The target is an FHA domain-containing protein from Inquilinus sp., possibly just one domain of it: MGDRVQSIVIGRDERCDLIISSYFASRRHAVVEKRRDRFILTDESSNGTFVVPRQSAEIYLKRESLPLIGRGTISLGAAPGGDDAHTIDYAIGPPD

The starting binder is a nanobody, numbered sequentially along its chain: EVQLVESGGGLVQAGGSLRLSCVASGIDIRYHLMAWYRQPPGNERDWVATIYLDFTFYADSVKGRFTVSRDNAKNTLYLQMNSLEPEDTATYYCWDRKYNIWGQGTLVTVSS

Backbone model:
């Protein structure tokens, strides 16, 4: 338990596991937790989190949770688009 | 005793590919959160990709071009870099979260 990562903290703060230096991101913006056989993304931010699963509509999270399945993008505090330093691509499972 | 050693860097033309390796010794990396970072010349170290169990995360700047993976039998972390651009020129480092240790880095130079 203490030897394994059970959660991934995403944000601007240097103590996060994924540090995203973007004006739109909160210091502690979102957390991805492993719960049994799934990974759950939870928004903890001021501006919310935008999730675009592959070939799906955009989902906006504000203090809400979403299971991450397959592939997609997570955008911190603003929607994805153009030249976005606040956007993260995620993938679950073996490479391609 | 605990070490991460990167290799596979070099000079490559734009559009080319390289595969970086990070061999871990003294630790078993199977269940560790590990990441690749890069430091362009004269700039700060930037996040590139993270792997944890079956999860991978990528910076937007490398999406669709880079793939992070792990071979548990070889205790090795990989970064497959395709469609390389001059902006990818940097020293690439692997990082283990649990021990907060870095490798020594491997230089990648992408020419036009």
């Amino acid at each position: 338990m203490g030897d394994r990562v059970q959660s991934i903290v995403i944000g601007r703060d240097e103590r996060c596991d994924l540090i995203i230096s973007s004006y739109f991101a909160s210091r502690r913006h979102a957390v991805v937790e492993k719960r049994r056989d799934r990974f759950i993304l939870t928004d903890e931010s001021s501006n919310g989190t935008f999730v675009v699963p592959r070939q799906s509509a955009e989902i906006y999270l504000k203090r809400e949770s979403l299971p991450l399945i397959g592939r997609g993008t997570i955008s911190l505090g603003a929607a994805p688009g153009g030249d976005d330093a606040h956007t993260i691509d995620y993938a679950i499972g073996p490479p391609d | 005793e605990v070490q991460l050693v990167e290799s596979g860097g070099g000079l490559v033309q734009a559009g080319g590919s390289l595969r970086l390796s990070c061999v871990a010794s003294g630790i078993d990396i199977r269940y560790h959160l590990m990441a690749w970072y890069r430091q362009p010349p004269g700039n700060e170290r930037d996040w590139v990709a993270t792997i944890y169990l079956d999860f991978t995360f990528y910076a937007d700047s490398v999406k669709g071009r880079f793939t992070v993976s792990r071979d548990n039998a070889k205790n090795t972390l990989y970064l497959q870099m395709n469609s390389l651009e001059p902006e990818d020129t940097a020293t690439y480092y692997c990082w283990d979260r649990k021990y907060n240790i870095w490798g020594q880095g491997t230089l990648v130079t992408v020419s036009s």

Nobody has measured binding here; every structure and outcome comes from computer prediction.

Is there any binding benefit from swapping the binder's phenylalanine 55 to tyrosine in CDR2 and arginine 97 to asparagine in CDR3? The starting design has no reliable placement, so their contacts are unknown. The pair is a predicted liability, and with the variant also unplaced, contacts cannot say why. The start remains the baseline, the design each step builds on until another beats it.

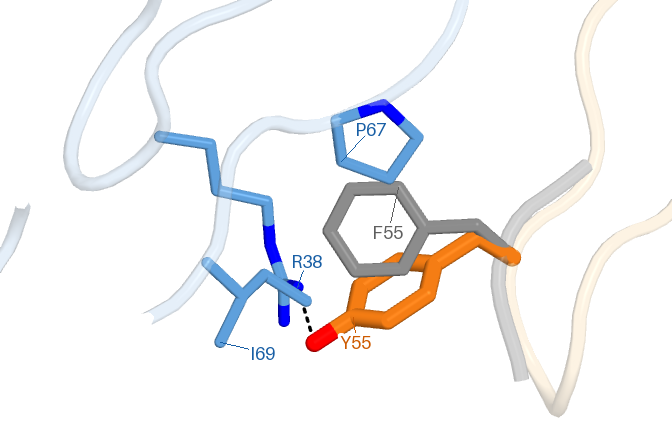
Phenylalanine 55 to tyrosine, with the old binder overlaid on the new pose near target Arg38, Pro67 and Ile69 (old side chain gray, new orange, target blue). The close-ups each come from a single predicted structure, whose polar contacts are dashed; a bond that most other predictions lack is treated as absent in the text.

Would ordering aspartate 54 to alanine, at another CDR2 position without known contacts, give me a better binder? No, the prediction is an equivalent one, still unplaced. Removing this charge is apparently not enough.

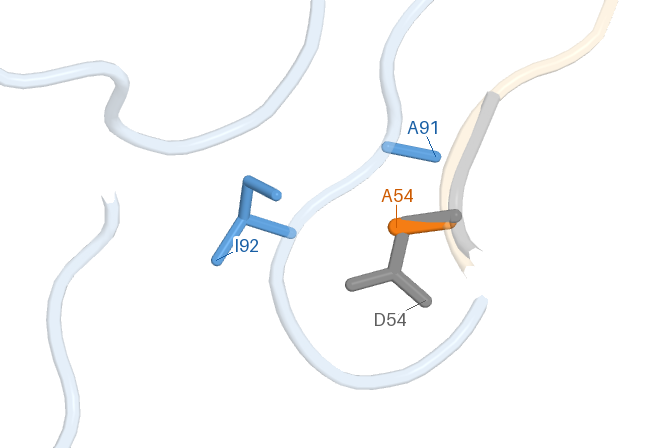
Aspartate 54 to alanine, with the old binder overlaid on the new pose near target Ala91 and Ile92.

With aspartate 54 to asparagine and, in CDR3, lysine 98 to aspartate, would the binder lose grip? Neither old residue has known contacts. No, its predicted grip tightens, and both swaps enter the baseline. A definite pose emerges: binder Asn54 hydrogen-bonds to the backbone of target Gly93 and rests against Pro94, while binder Asp98 grazes target Val5. Unlike aspartate, asparagine can donate a side-chain hydrogen bond, which may help, though the swaps share the credit.

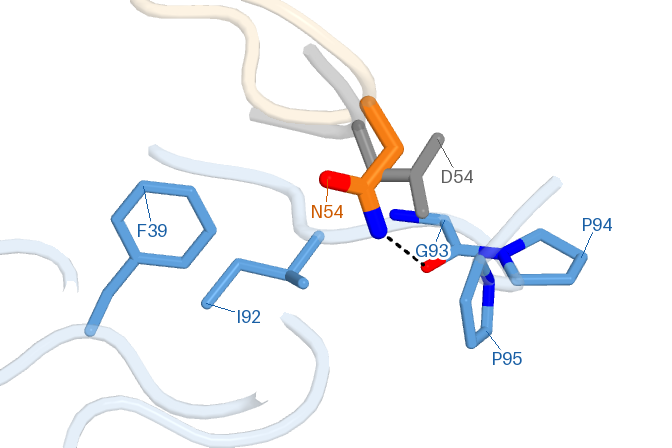
Aspartate 54 to asparagine, beside target Ile92, Gly93, Pro94 and Pro95.

Can leucine 33 to glutamate with phenylalanine 55 to histidine out-bind the baseline? Binder Leu33, in CDR1, touches target Ile8, and binder Phe55 lies against target Val32, Phe39, Leu68, Ala91 and Ile92. No, it is predicted to fall far short, with no dependable pose. Both swaps bring polar groups to a greasy surface, which probably repays little for the water they shed.

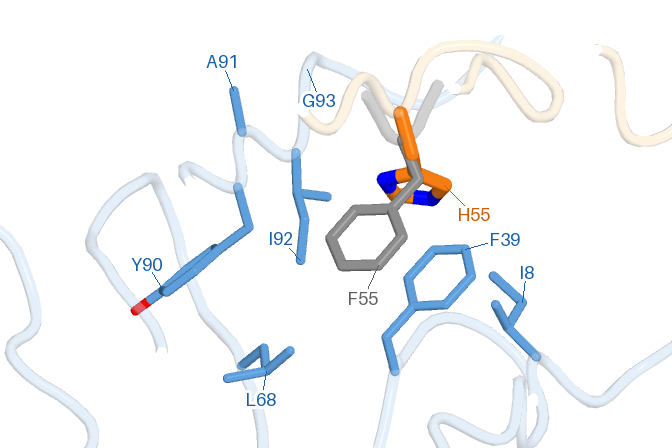
Phenylalanine 55 to histidine, overlaid on the earlier pose near target Phe39, Leu68 and Ile92.

Does binding benefit from phenylalanine 55 to valine, on that same hydrophobic patch? Yes, the predicted benefit is large, and Val55 joins the baseline. It touches only target Phe39 and Ile92, so added contact is not the explanation. A compact, beta-branched residue may simply sit more comfortably against the target's strand.

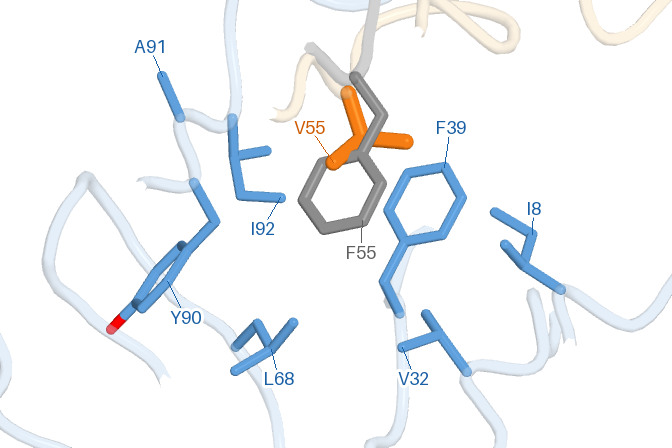
Phenylalanine 55 to valine, among target Val32, Phe39, Leu68 and Ile92.

Would ordering tyrosine 52 to valine improve my binder? This CDR2 ring leans on target Ile8 and Phe39. No, the model expects a far worse binder. Valine touches target Val5 and Ile8 but loses Phe39, suggesting that the ring's reach matters.

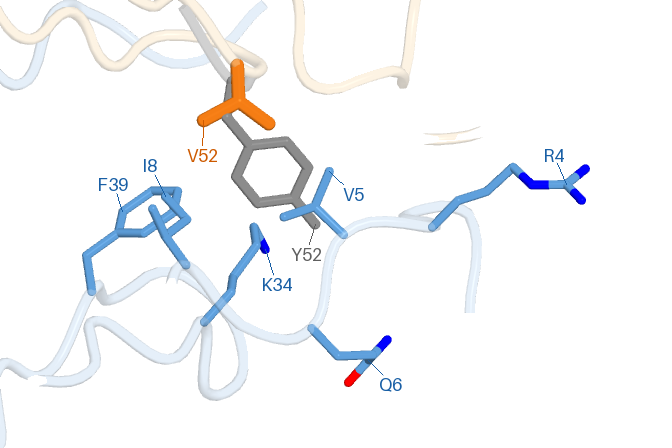
Tyrosine 52 to valine, near target Val5, Ile8 and Phe39.

Would tyrosine 58 to phenylalanine with arginine 97 to glycine cost the binder grip? Binder Tyr58, in CDR2, pairs backbones with target Asp89, while binder Arg97 forms a salt bridge with target Asp17 and a hydrogen bond to Ser7's backbone. Yes, the computed grip loosens. Phe58 keeps the pairing, but Gly97 holds nothing steadily, making the lost arginine the likelier cause.

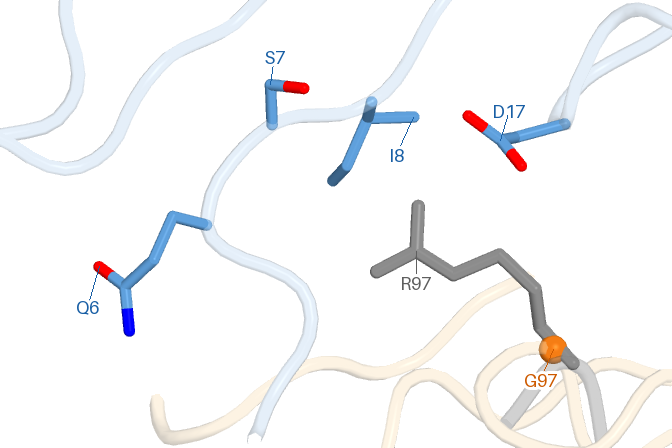
Arginine 97 to glycine, near target Ser7 and Asp17.

Can threonine 56 to arginine with phenylalanine 57 to threonine out-bind the baseline? In CDR2, Thr56 pairs backbones with target Ala91, and Phe57 nestles among target Ile8, Leu18, Ile88 and Tyr90. No, predicted binding falls far short, and the pose becomes uncertain. Threonine is probably too small and polar for the ring's pocket, though this pair cannot separate the causes.

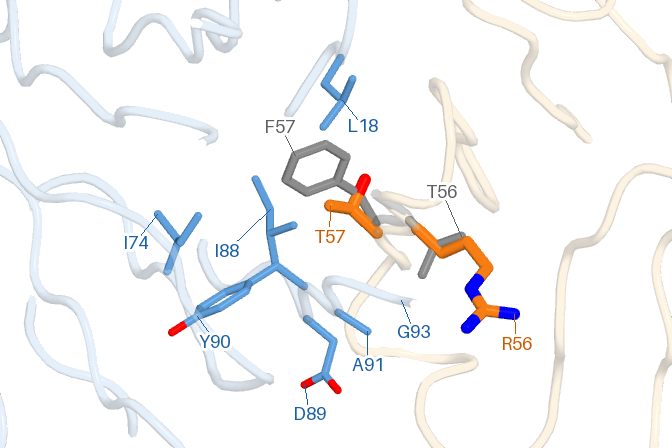
Threonine 56 to arginine and phenylalanine 57 to threonine, overlaid on the earlier pose near target Leu18, Tyr90 and Ala91.

Is there any benefit from phenylalanine 57 to tyrosine, in that pocket, with tyrosine 58 to lysine, opposite target Asp89? None; it is a predicted liability. Tyr57 keeps the same neighbours, and Lys58 keeps the backbone pairing and leans on Asp89. Binder Tyr52, however, slips off target Ile8 and Phe39, perhaps because accommodating the new hydroxyl shifts the loop.

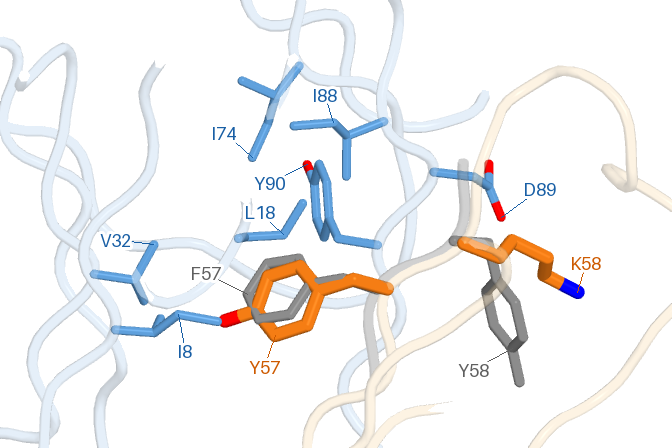
Phenylalanine 57 to tyrosine and tyrosine 58 to lysine, near target Leu18, Ile88, Asp89 and Tyr90.

Would ordering threonine 50 to isoleucine with alanine 59 to tyrosine get me a better binder? At opposite ends of CDR2, Thr50 touches target Leu18 and Ala59 just brushes target Thr87. Yes, a better one by prediction, and both swaps carry forward. Ile50 offers Leu18 a fully nonpolar partner, while Tyr59 reaches target Ile20 and hydrogen-bonds to His86. Binder Trp47 and Asp60 also gain hydrogen bonds, to target Ile19 and His86 respectively. Either swap could be responsible.

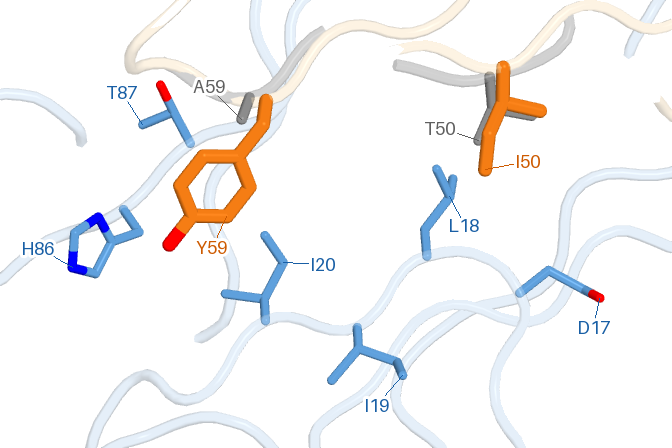
Threonine 50 to isoleucine and alanine 59 to tyrosine, near target Leu18, Ile20 and His86.

Would the binder lose grip with phenylalanine 57 to alanine and tyrosine 58 to glutamate? Phe57's pocket now includes target Val32, and Tyr58 still pairs with target Asp89. Yes, the modelled grip loosens greatly, leaving no trustworthy pose. Alanine presumably empties the pocket, and glutamate may repel Asp89.

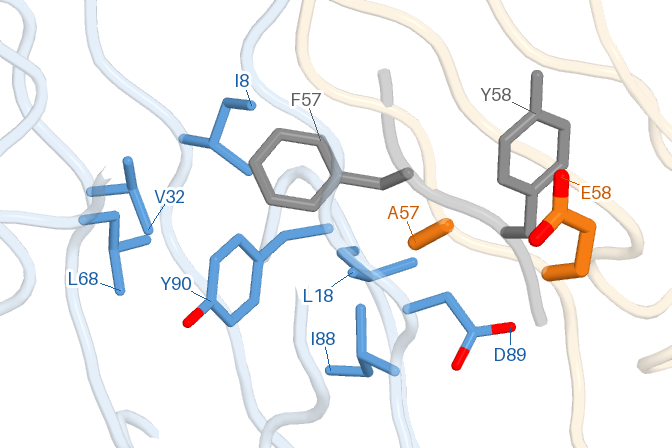
Phenylalanine 57 to alanine and tyrosine 58 to glutamate, near target Leu18, Ile88 and Asp89.

Can phenylalanine 57 to threonine, alone in that same pocket, out-bind the baseline? No, it falls far short in the prediction and cannot be placed reliably. This swap suffices to undo the modelled interface, probably by removing a large hydrophobic anchor.

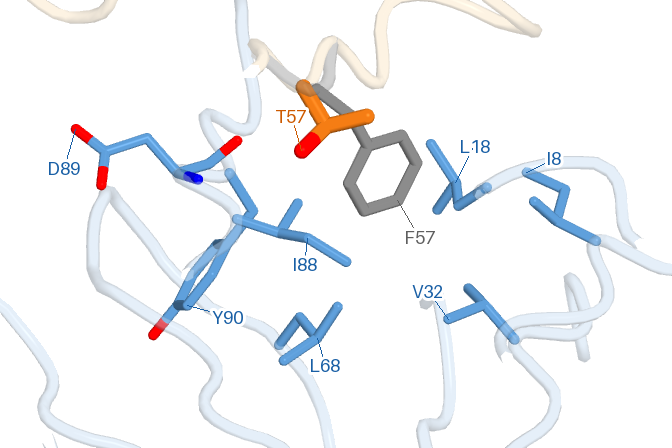
Phenylalanine 57 to threonine, overlaid on the earlier pose among target Ile8, Leu18, Ile88 and Tyr90.

Does binding gain from valine 55 to leucine, where the binder meets target Phe39 and Ile92? The model sees no benefit and no harm, so valine stays. Leucine keeps both contacts, although binder Asn54 eases off target Pro94 and Pro95. A modest aliphatic side chain seems to matter more than beta-branching.

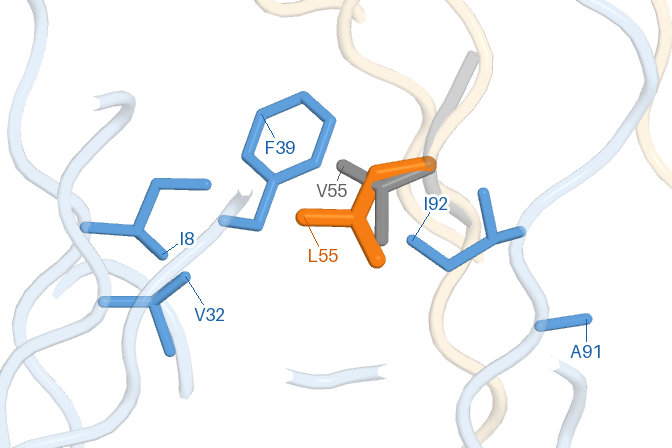
Valine 55 to leucine, beside target Phe39 and Ile92.

Would ordering asparagine 54 to alanine with tyrosine 59 to alanine improve on what I have? Asn54 holds target Gly93, Pro94 and Pro95, and Tyr59 holds target Ile20 and His86. No, expect a far worse binder. Ala54 retains only the backbone pairing with Gly93, Ala59 has no lasting contact, and binder Asp60 lets go of His86. Weakening both ends of the paired strand probably explains the loss.

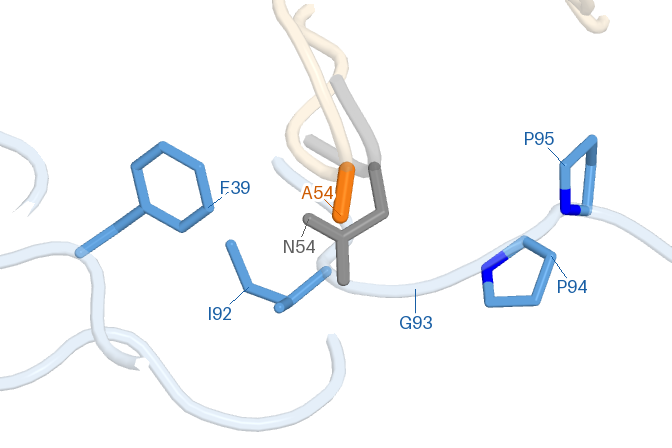
Asparagine 54 to alanine, beside target Gly93, Pro94 and Pro95.

Would tyrosine 52 to serine with tyrosine 58 to proline loosen the binder's grip? Tyr52 covers target Gln6, Ile8 and Phe39, and Tyr58 bonds to target Asp89's backbone. Yes, the predicted grip loosens sharply, with no convincing pose. Serine lacks the ring's bulk and proline has no backbone NH for strand pairing, so either could be damaging.

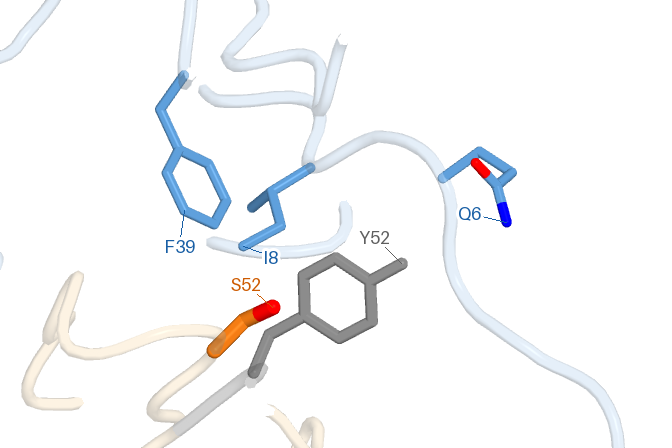
Tyrosine 52 to serine, near target Gln6, Ile8 and Phe39.

Can leucine 33 to glutamate, against target Ile8, with tyrosine 58 to lysine, opposite target Asp89, out-bind the baseline? No, computed binding falls far short, and the placement is unreliable. Lys58 has kept its pairing before, whereas both Glu33 variants lose the pose, which casts suspicion on a charge beside Ile8.

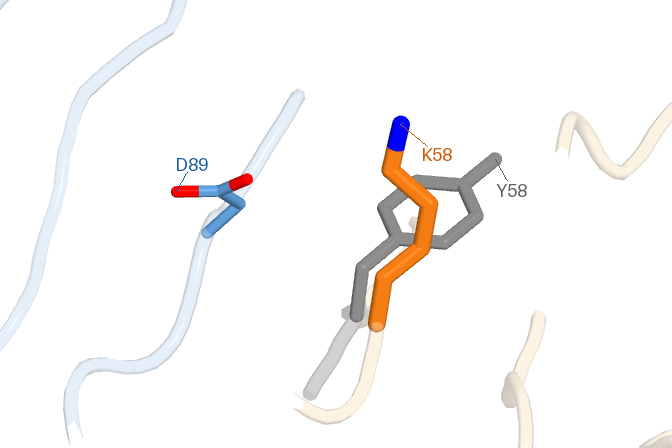
Tyrosine 58 to lysine, beside target Asp89.

Is there any benefit from phenylalanine 57 to tyrosine by itself, in the pocket around target Leu18 and Tyr90? None; it is a large predicted liability, with no firm pose. The pocket probably accepts a buried hydroxyl poorly. Why Tyr57 held a pose alongside Lys58, on an earlier baseline, is unclear.

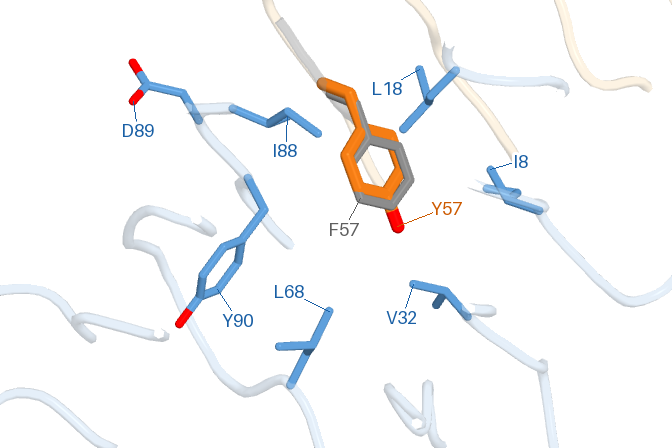
Phenylalanine 57 to tyrosine, among target Leu18, Val32, Ile88 and Tyr90.

Would ordering threonine 56 to arginine with aspartate 98 to asparagine give me a better binder? Thr56 bonds to target Ala91's backbone through both its main chain and side chain, while Asp98 grazes target Gln6. No, the predicted binder is equivalent, and the baseline stands. Arg56 keeps the main-chain bond and Asn98 touches target Gly2, suggesting that neither original side chain is essential.

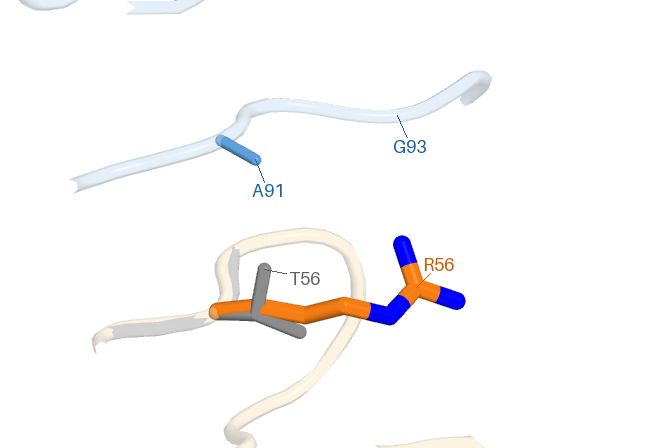
Threonine 56 to arginine, near target Ala91 and Gly93.

The best design overall carries Ile50, Asn54, Val55, Tyr59 and Asp98, and is predicted to bind far better than the start, in a confident pose: EVQLVESGGGLVQAGGSLRLSCVASGIDIRYHLMAWYRQPPGNERDWVAIIYLNVTFYYDSVKGRFTVSRDNAKNTLYLQMNSLEPEDTATYYCWDRDYNIWGQGTLVTVSS

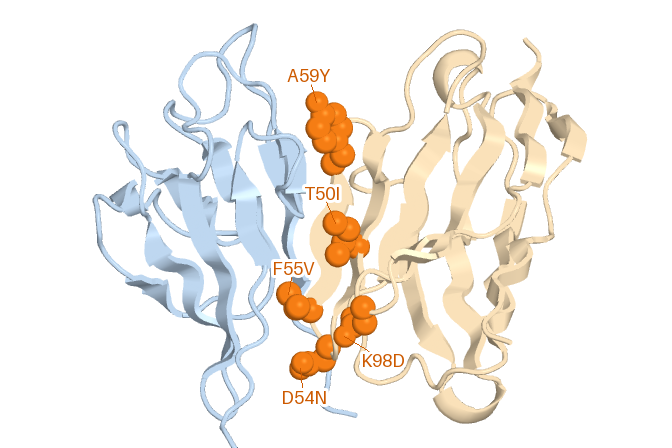
The final complex, with the target pale blue, the binder pale orange and side chains changed from the start as orange spheres.

For this target, the predictions favor a CDR2 that lies alongside the target's Thr87 to Gly93 stretch, pairing backbones through binder positions 54, 56, 58 and 60. Side chains seem flexible at 56, but proline and glutamate at 58 are suspect.

Hydrophobic packing appears to anchor that strand. The predictions favor phenylalanine at binder 57, in the pocket of target Ile8, Leu18, Val32, Ile88 and Tyr90, where smaller residues and even tyrosine fare poorly. They also favor tyrosine at binder 52, over target Ile8 and Phe39, and valine or leucine at binder 55, against target Phe39 and Ile92.

With less certainty, because these swaps came in pairs, they favor binder Asn54 at target Gly93, Ile50 at target Leu18, Tyr59 at target His86, Arg97 at target Asp17 and Leu33 at target Ile8. Above all, they argue against shrinking the aromatic anchors or putting polar groups on the hydrophobic face.